Biochemist: The target is the bacterial molecular chaperone Skp: MRGFMIPLMALLVSACASSGPRVGVIQVKVVMDESPWALGQVEALKKEISSREKILDEKCVEPLKKVEARLQELLDRPDADEEKSSVIMTKRQMYDGCVVMRSQMQDEISRIRDKFISDLMTKISDGAGIVAKRRKLDLVLLHQQQGPVVWSGPRVDITGEVKKLMDTEP

The starting nanobody, numbered sequentially along its chain, is: QVQLVQSGGGLVQAGGSLRLSCAASVRSSVVLRMGWYRQAPGKQRELVADILSFGTTNYADSGKGRFTISRDNAKNTVYLQMNRLKPEDTAVYYCHADRFSLTNTDAWGQGTQVTVSS

A model of the two together, with the target as the first chain:
């Protein structure tokens, strides 16, 4: 045994210690939940949505409520046909304009969200490149829901290092 | 902020009629568009009819002439009267409302089964 086990054990230890590609994994959810930069971007997006919701309420929802209330007052009056027709036309025109305004605001918000995702991926990629050079990694993968990485252990996890680089980079 | 509670539906013989009802529970939002969608097994959900708060209606071709949508703005309730029902009208019917907001714009009812036997 002794000679055979020693060469076999040395070969197995050497193969395990020096073989295979070196891999890093980044937990995207952790970056999103814990990076001050990412949290700041999410908060900025919430403010952009909230300010536009307020404008939509003031310019569309409240005026349409008033026009609807006027139309309801007129529905039971047979002597109000001309005013009723005028109010209906006004309501339609206001509604059509408000649908366009909402669509434009939705497009603006979508573009802001897309830029945040793009900037996030750039920051992650830049940080991953720095960590990969320092650790001599051959590959870095993203772990995210519904992605190809099902599980990763703590020894390949470089999330903390990448997050630190993102938070200190202007 | 908008809950939709449906009623009506069930089993009926071909040529029969059913009336679907959907009440919106609104707190501070204006519900400007309400309507009905349906989903048959293995098919995508499709529009049946919708109605604006000022009375303008829109009907899908499949139910045009047989289905009538109406709305009670005071109760925020929409109705779908379905006449001369055919087996191909068999589906789960969903009430829909446009919340008129930037996010979470669509509200859906729980669905009700309509089954038309031949």
């Amino acid at each position: 045994m002794r000679g055979f086990m020693i060469p076999l054990m040395a070969l197995l230890v050497s193969a395990c210690a020096s073989s295979g590609p070196r891999v890093g994994v980044i937990q995207v959810k952790v970056v999103m939940d814990e990076s001050p930069w990412a949290l700041g971007q999410v908060e900025a997006l919430k403010k952009e949505i909230s300010s536009r919701e307020k404008i939509l309420d003031e310019k569309c929802v409240e005026p349409l409520k008033k026009v609807e209330a006027r139309l309801q007052e007129l529905l039971d009056r047979p002597d109000a046909d001309e005013e009723k027709s005028s109010v209906i036309m006004t309501k339609r025109q206001m509604y059509d304009g408000c649908v366009v305004m909402r669509s434009q605001m939705q497009d603006e918000i979508s573009r802001i969200r897309d830029k945040f995702i793009s900037d996030l991926m750039t920051k992650i990629s830049d940080g991953a490149g720095i960590v990969a050079k320092r650790r001599k990694l051959d590959l870095v993968l993203l772990h995210q829901q519904q992605g190809p990485v099902v599980w990763s252990g703590p020894r390949v996890d470089i999330t903390g290092e990448v997050k630190k680089l993102m938070d200190t980079e202007p | 902020q908008v809950q939709l509670v449906q009623s009506g539906g069930g089993l009926v013989q071909a040529g029969g009629s059913l009336r679907l009802s959907c009440a919106a529970s609104v707190r501070s939002s204006v519900v400007l568009r309400m309507g009905w969608y349906r989903q048959a097994p293995g098919k995508q959900r499709e529009l049946v009819a919708d109605i604006l708060s000022f009375g303008t209606t829109n009907y899908a071709d499949s139910g045009k002439g047989r289905f009538t949508i109406s709305r009670d703005n005071a109760k925020n309730t929409v109705y779908l009267q379905m006449n001369r029902l055919k087996p191909e009208d068999t589906a789960v019917y969903y009430c829909h409302a446009d919340r008129f907001s930037l996010t979470n714009t669509d509200a859906w009812g729980q669905g009700t089964q309509v089954t038309v036997s031949s």

Structural biologist: Every structure and binding effect here is a computed prediction, not a measurement.

Biochemist: Does binding survive L52F+L102I intact?

Structural biologist: No, it is predicted to weaken. The binder's L52, in CDR2, rests against Skp's Y95, while L102, in CDR3, nestles among Skp's R52, E53, L56, R102 and M105. This candidate has no reliable pose, so I cannot tell whether the bulkier ring or the altered branching is responsible. The starting sequence remains the working design.

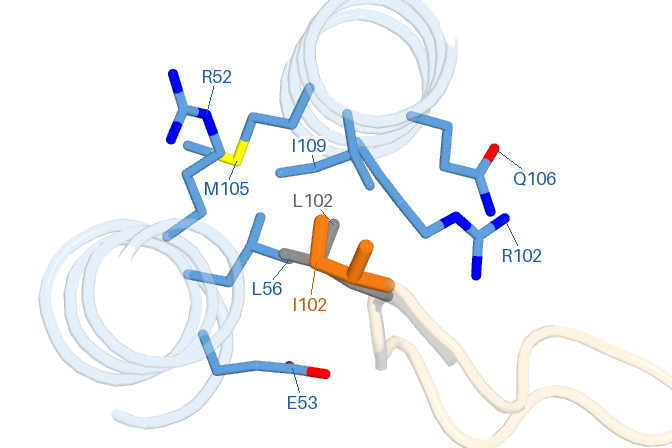
L102I near Skp's R52, E53, L56 and M105, with the old side chain gray, the new one orange and target residues blue. These views use one predicted model apiece and draw its polar contacts as dashes; the text follows the consensus of the predictions, so the two can differ.

Biochemist: What is the expected affinity change for L32P+S53N+L102I?

Structural biologist: A large predicted decrease. In the working design, L32 of CDR1 touches Skp's L64 and Y95, and S53 of CDR2 hydrogen-bonds to Skp's K91. Proline could distort CDR1, but with three mutations and no credible complex to inspect, the cause stays open.

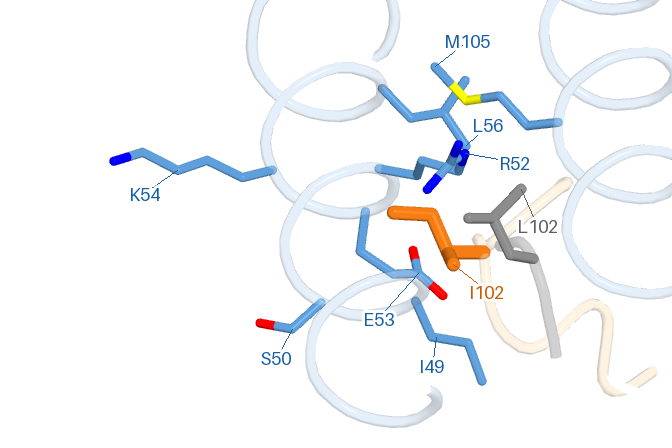
L102I, overlaid on the earlier pose, near Skp's I49, R52, E53 and L56.

Biochemist: Would ordering R33I+T56R+F100G give me a better binder than I have now?

Structural biologist: No, a far worse one is predicted, with no settled placement. The binder's R33 and T56 originally hydrogen-bond to Skp's Y95 and R92, and F100 of CDR3 fills a patch formed by Skp's L56, C60, V61, C98 and R102. Glycine would leave that largely hydrophobic patch uncovered, and the new arginine might repel Skp's R92.

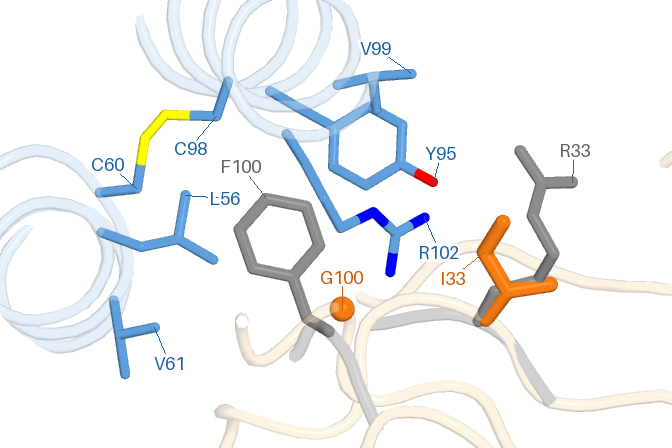
F100G+R33I, overlaid on the earlier pose, near Skp's L56, V61, Y95 and R102.

Biochemist: Characterise the binding outcome of F54V.

Structural biologist: Severely impaired binding is predicted. This CDR2 ring lies against Skp's K91, R92 and Y95, and with valine the binder finds no convincing position. Since this is the only mutation, I infer that the ring matters in this particular sequence background.

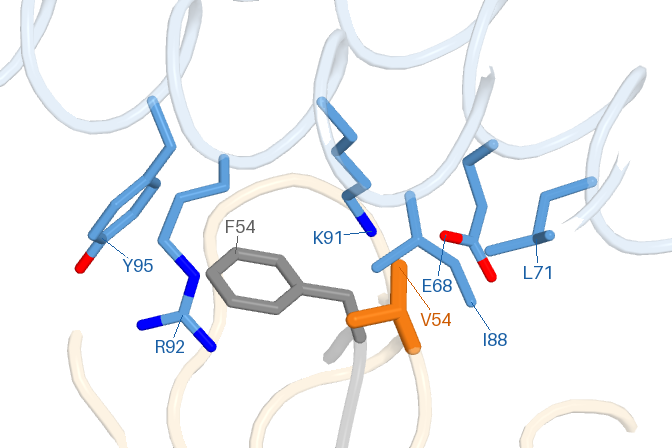
F54V near Skp's K91, R92 and Y95.

Biochemist: Explain how R33I+S101G changes binding.

Structural biologist: It sharply erodes predicted binding, leaving no trustworthy pose. Isoleucine cannot replace the hydrogen bond from R33 in CDR1 to Skp's Y95. S101 only grazes the target, though glycine might loosen CDR3. Neither effect is isolated.

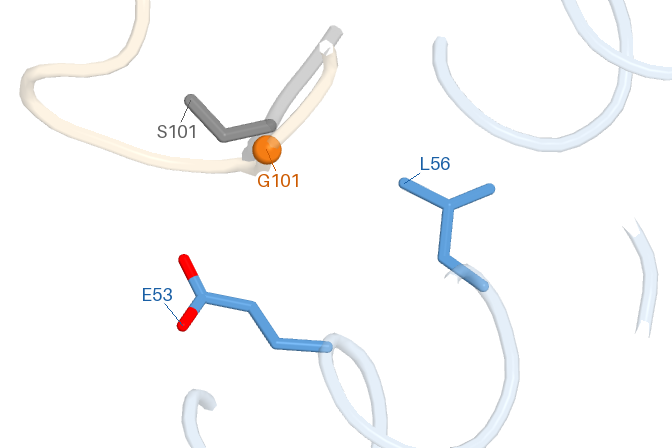
S101G near Skp's E53 and L56.

Biochemist: Does binding survive F100L+L102Q intact?

Structural biologist: Yes, predicted binding is about the same, but the binder docks differently. Its L100 now meets Skp's Y95, C98 and V99, while the polar Q102 leaves leucine's old site for Skp's K91 and Y95. That says little about either mutation in the original pose, and neither is kept.

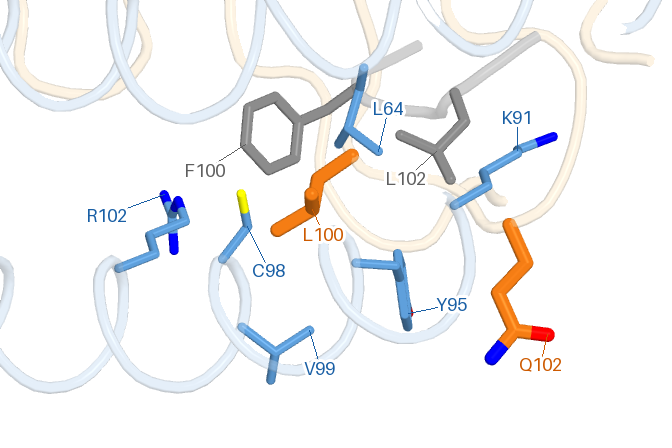
L102Q+F100L, with the old binder overlaid on the new pose, near Skp's K91, Y95, C98 and V99.

Biochemist: What is the expected affinity change for L52T?

Structural biologist: A predicted increase, so L52T enters the working design. The smaller, more polar threonine only brushes Skp's Y95, where leucine presses against it. The binder's V30 trades Skp's K65 for L64, and R33 and T56 lose their hydrogen bonds to the target. These contacts do not readily explain the gain.

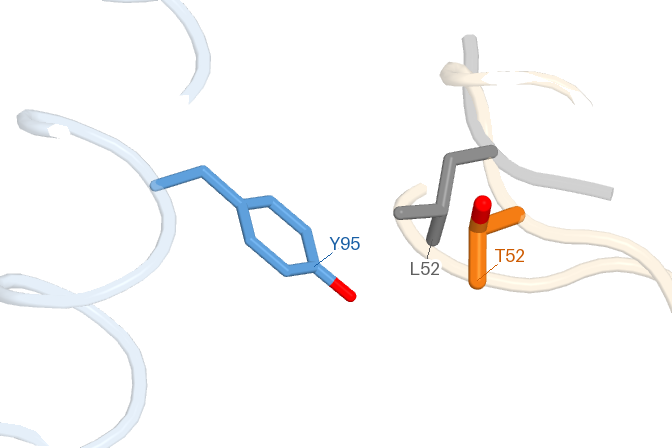
L52T beside Skp's Y95.

Biochemist: Would ordering S29T+S101R give me a better binder?

Structural biologist: Yes, a better one is predicted, and both mutations carry forward. Where S101 hardly reaches the target, arginine forms salt bridges with Skp's E53 and D57. Position 29 in CDR1 stays marginal, near Skp's K65, and the binder's T105 gains a hydrogen bond to Skp's R102. Charge pairing is a plausible reason, though the two mutations are not separated.

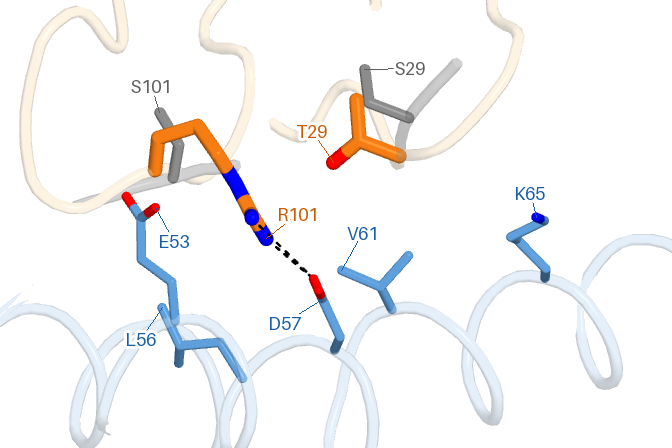
S101R+S29T near Skp's E53, D57, V61 and K65.

Biochemist: Characterise the binding outcome of T29W+R101N.

Structural biologist: Binding is predicted to be badly impaired, with no dependable pose. Neutral asparagine cannot keep the salt bridges to Skp's E53 and D57, and tryptophan may be too bulky where threonine skims Skp's V61 and K65. Either could contribute.

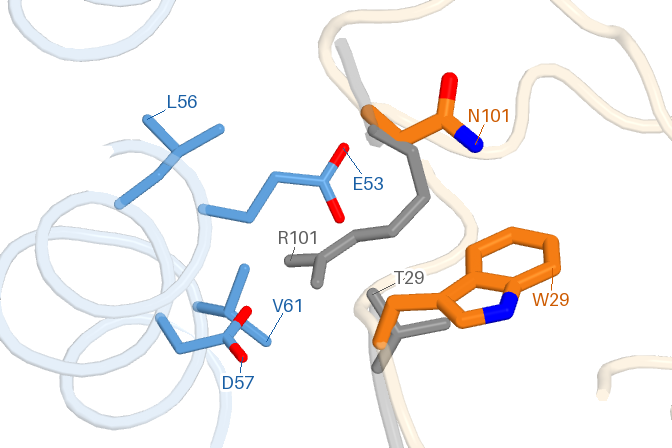
R101N+T29W near Skp's E53, D57 and V61.

Biochemist: Explain briefly how D98E changes binding.

Structural biologist: It leaves predicted binding much as it is. Both acids at this CDR3 position form a salt bridge with Skp's R102, suggesting that charge matters more than length. That arginine also swaps a hydrogen bond with the binder's T105 for a backbone one with R99. The working design keeps D98.

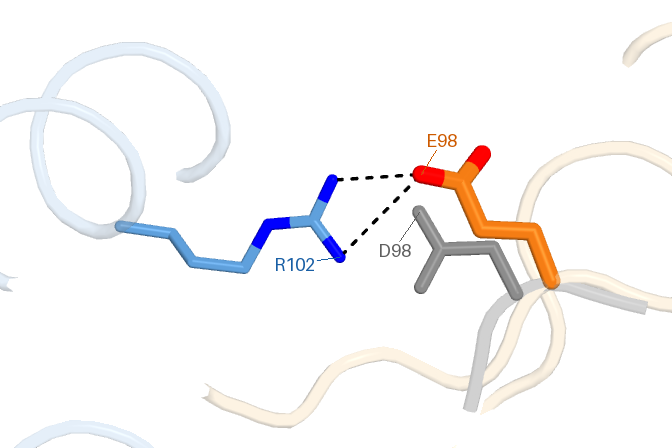
D98E beside Skp's R102.

Biochemist: Does binding survive L32F+T105R intact?

Structural biologist: No, it is expected to weaken. The binder's F32 contacts Skp's V61 instead of Y95, and its F100 slips from Skp's L56 and V61 toward V99. In CDR3, R105 loses threonine's hydrogen bond to Skp's R102 and finds no lasting partner. Crowding by the ring and repulsion between the arginines are both possible.

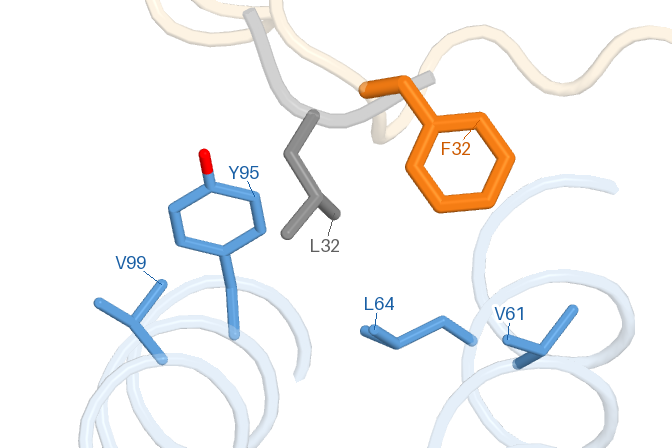
L32F near Skp's V61, L64, Y95 and V99.

Biochemist: What is the expected affinity change for L32V+F54Q?

Structural biologist: None to speak of is predicted, so neither is adopted. Both new side chains still lie against Skp's Y95, although glutamine gives up the ring's packing with Skp's K91 and R92. The working design apparently tolerates a nonaromatic residue at 54, at least alongside V32.

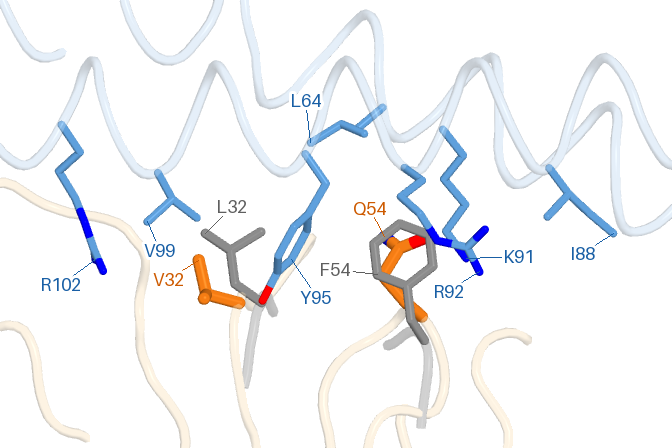
F54Q+L32V near Skp's K91, R92 and Y95.

Biochemist: Would ordering T56D+F100L give me a better binder?

Structural biologist: Yes, by prediction, and both join the working design. T56 in CDR2 has no stable target contact at this stage, whereas aspartate forms a salt bridge with Skp's R92. Leucine at 100 still covers Skp's L56, C60, V61 and R102, losing only C98. An added charge pair with hydrophobic cover preserved could explain the gain, but I cannot credit either alone.

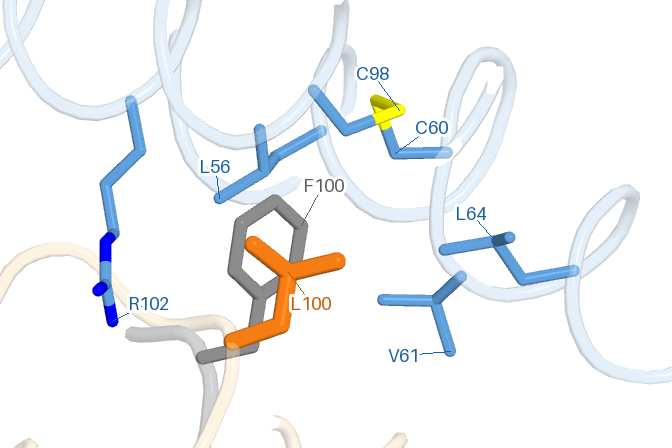
F100L near Skp's L56, C60, V61, C98 and R102.

Biochemist: Characterise the binding outcome of S53F+T103V.

Structural biologist: Predicted binding is essentially unchanged. The binder's S53 has only glancing contacts here, while phenylalanine spreads across Skp's L64, E68, K91 and Y95. However, its neighbour F54 loses Skp's Y95, which may offset that. In CDR3, valine sits against Skp's I49 just as the similarly shaped threonine does. Neither mutation is retained.

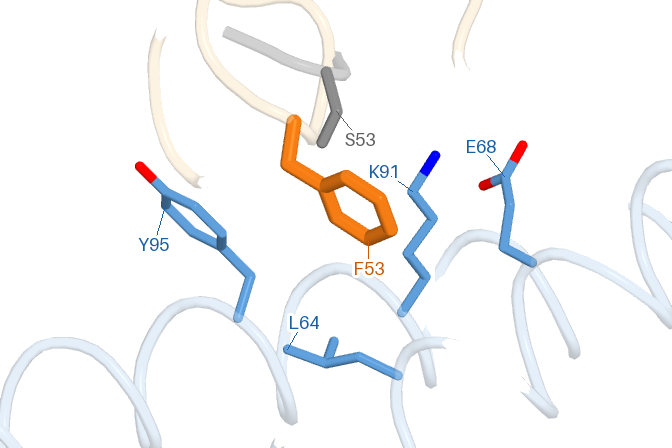
S53F near Skp's L64, E68, K91 and Y95.

Biochemist: Explain how F54V+R99L+L102V changes binding.

Structural biologist: It boosts predicted binding, and all three are kept. V54 holds the ring's contacts with Skp's K91, R92 and Y95 and adds a backbone hydrogen bond to R92. In CDR3, L99 retains the backbone bond to Skp's R102 while removing a positive charge near it. The shorter V102 gives up Skp's L56 and R102 but settles against Q106. Framework residues N73 and A74 also meet Skp's E68 and Q72. No single mutation can take the credit, but since F54V alone is so damaging in the starting sequence, its effect seems to depend on the surrounding residues.

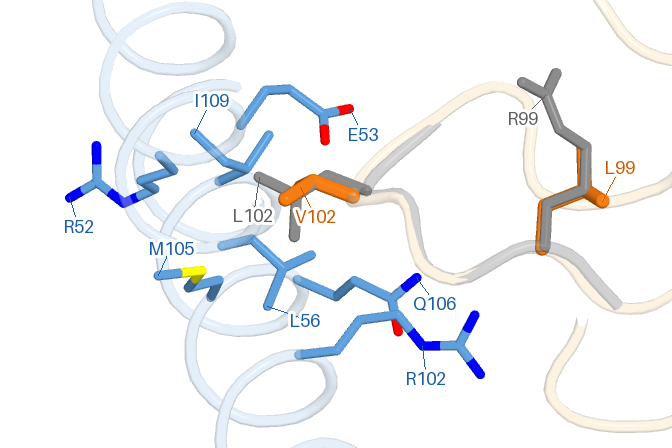
L102V+R99L near Skp's R52, E53, R102, M105 and Q106.

Biochemist: Does binding survive R27L+D98I+R101Y intact?

Structural biologist: No, it is predicted to weaken greatly. In CDR1, L27 loses arginine's backbone hydrogen bond to Skp's K65. Isoleucine at 98 abandons the salt bridge to Skp's R102, and tyrosine at 101 leans on Skp's E53 without pairing its charge. Losing both salt bridges probably outweighs the tyrosine's new backbone bond to Skp's R102.

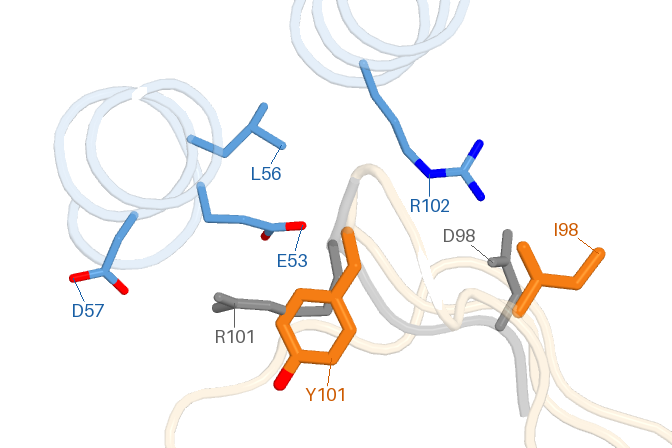
R101Y+D98I near Skp's E53, D57 and R102.

Biochemist: What is the expected affinity change for L32Q+V54Y?

Structural biologist: A steep predicted decrease. The binder's Q32 still touches Skp's Y95, but puts a polar amide where leucine offers a hydrophobic surface. Y54 keeps Skp's R92 and hydrogen-bonds to its D96, yet no longer lies against K91 or Y95. The binder's T52 and N73 also lose their packing, so the larger ring may unseat CDR2, though the glutamine could share the blame.

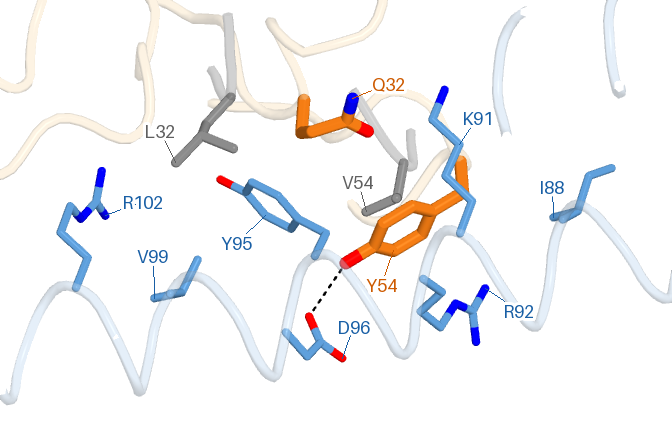
V54Y+L32Q near Skp's K91, R92, Y95 and D96.

Biochemist: Which design comes out best overall?

Structural biologist: The one carrying S29T+L52T+F54V+T56D+R99L+F100L+S101R+L102V. It is predicted to bind far better than the start, with a confidently modelled interface: QVQLVQSGGGLVQAGGSLRLSCAASVRSTVVLRMGWYRQAPGKQRELVADITSVGDTNYADSGKGRFTISRDNAKNTVYLQMNRLKPEDTAVYYCHADLLRVTNTDAWGQGTQVTVSS

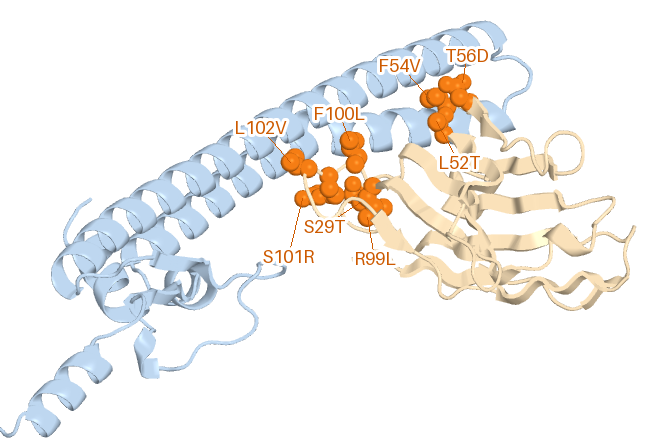
The whole final complex, with Skp pale blue, the binder pale orange and the side chains that differ from the start as orange spheres.

Biochemist: What does this target want from a binder?

Structural biologist: The predictions favor hydrophobic packing along Skp's helices, flanked by matched charges. On the binder, that means an acid at 56 for Skp's R92, either acid at 98 for Skp's R102, and arginine at 101 for Skp's E53. Position 100 suits leucine or phenylalanine over Skp's L56, C60 and V61, and position 102 suits valine or leucine, with backbone hydrogen bonds to Skp's E53 and Q106. Around Skp's Y95, they favor the binder's modestly sized L32, T52 and V54, although valine at 54 depends on context.

They disfavor candidates that strip the charges from 98 and 101, put glycine or proline into the contact loops, or add aromatic bulk at 32 or 52. Those warnings come from combined mutations, so each is a tendency rather than a rule for one residue.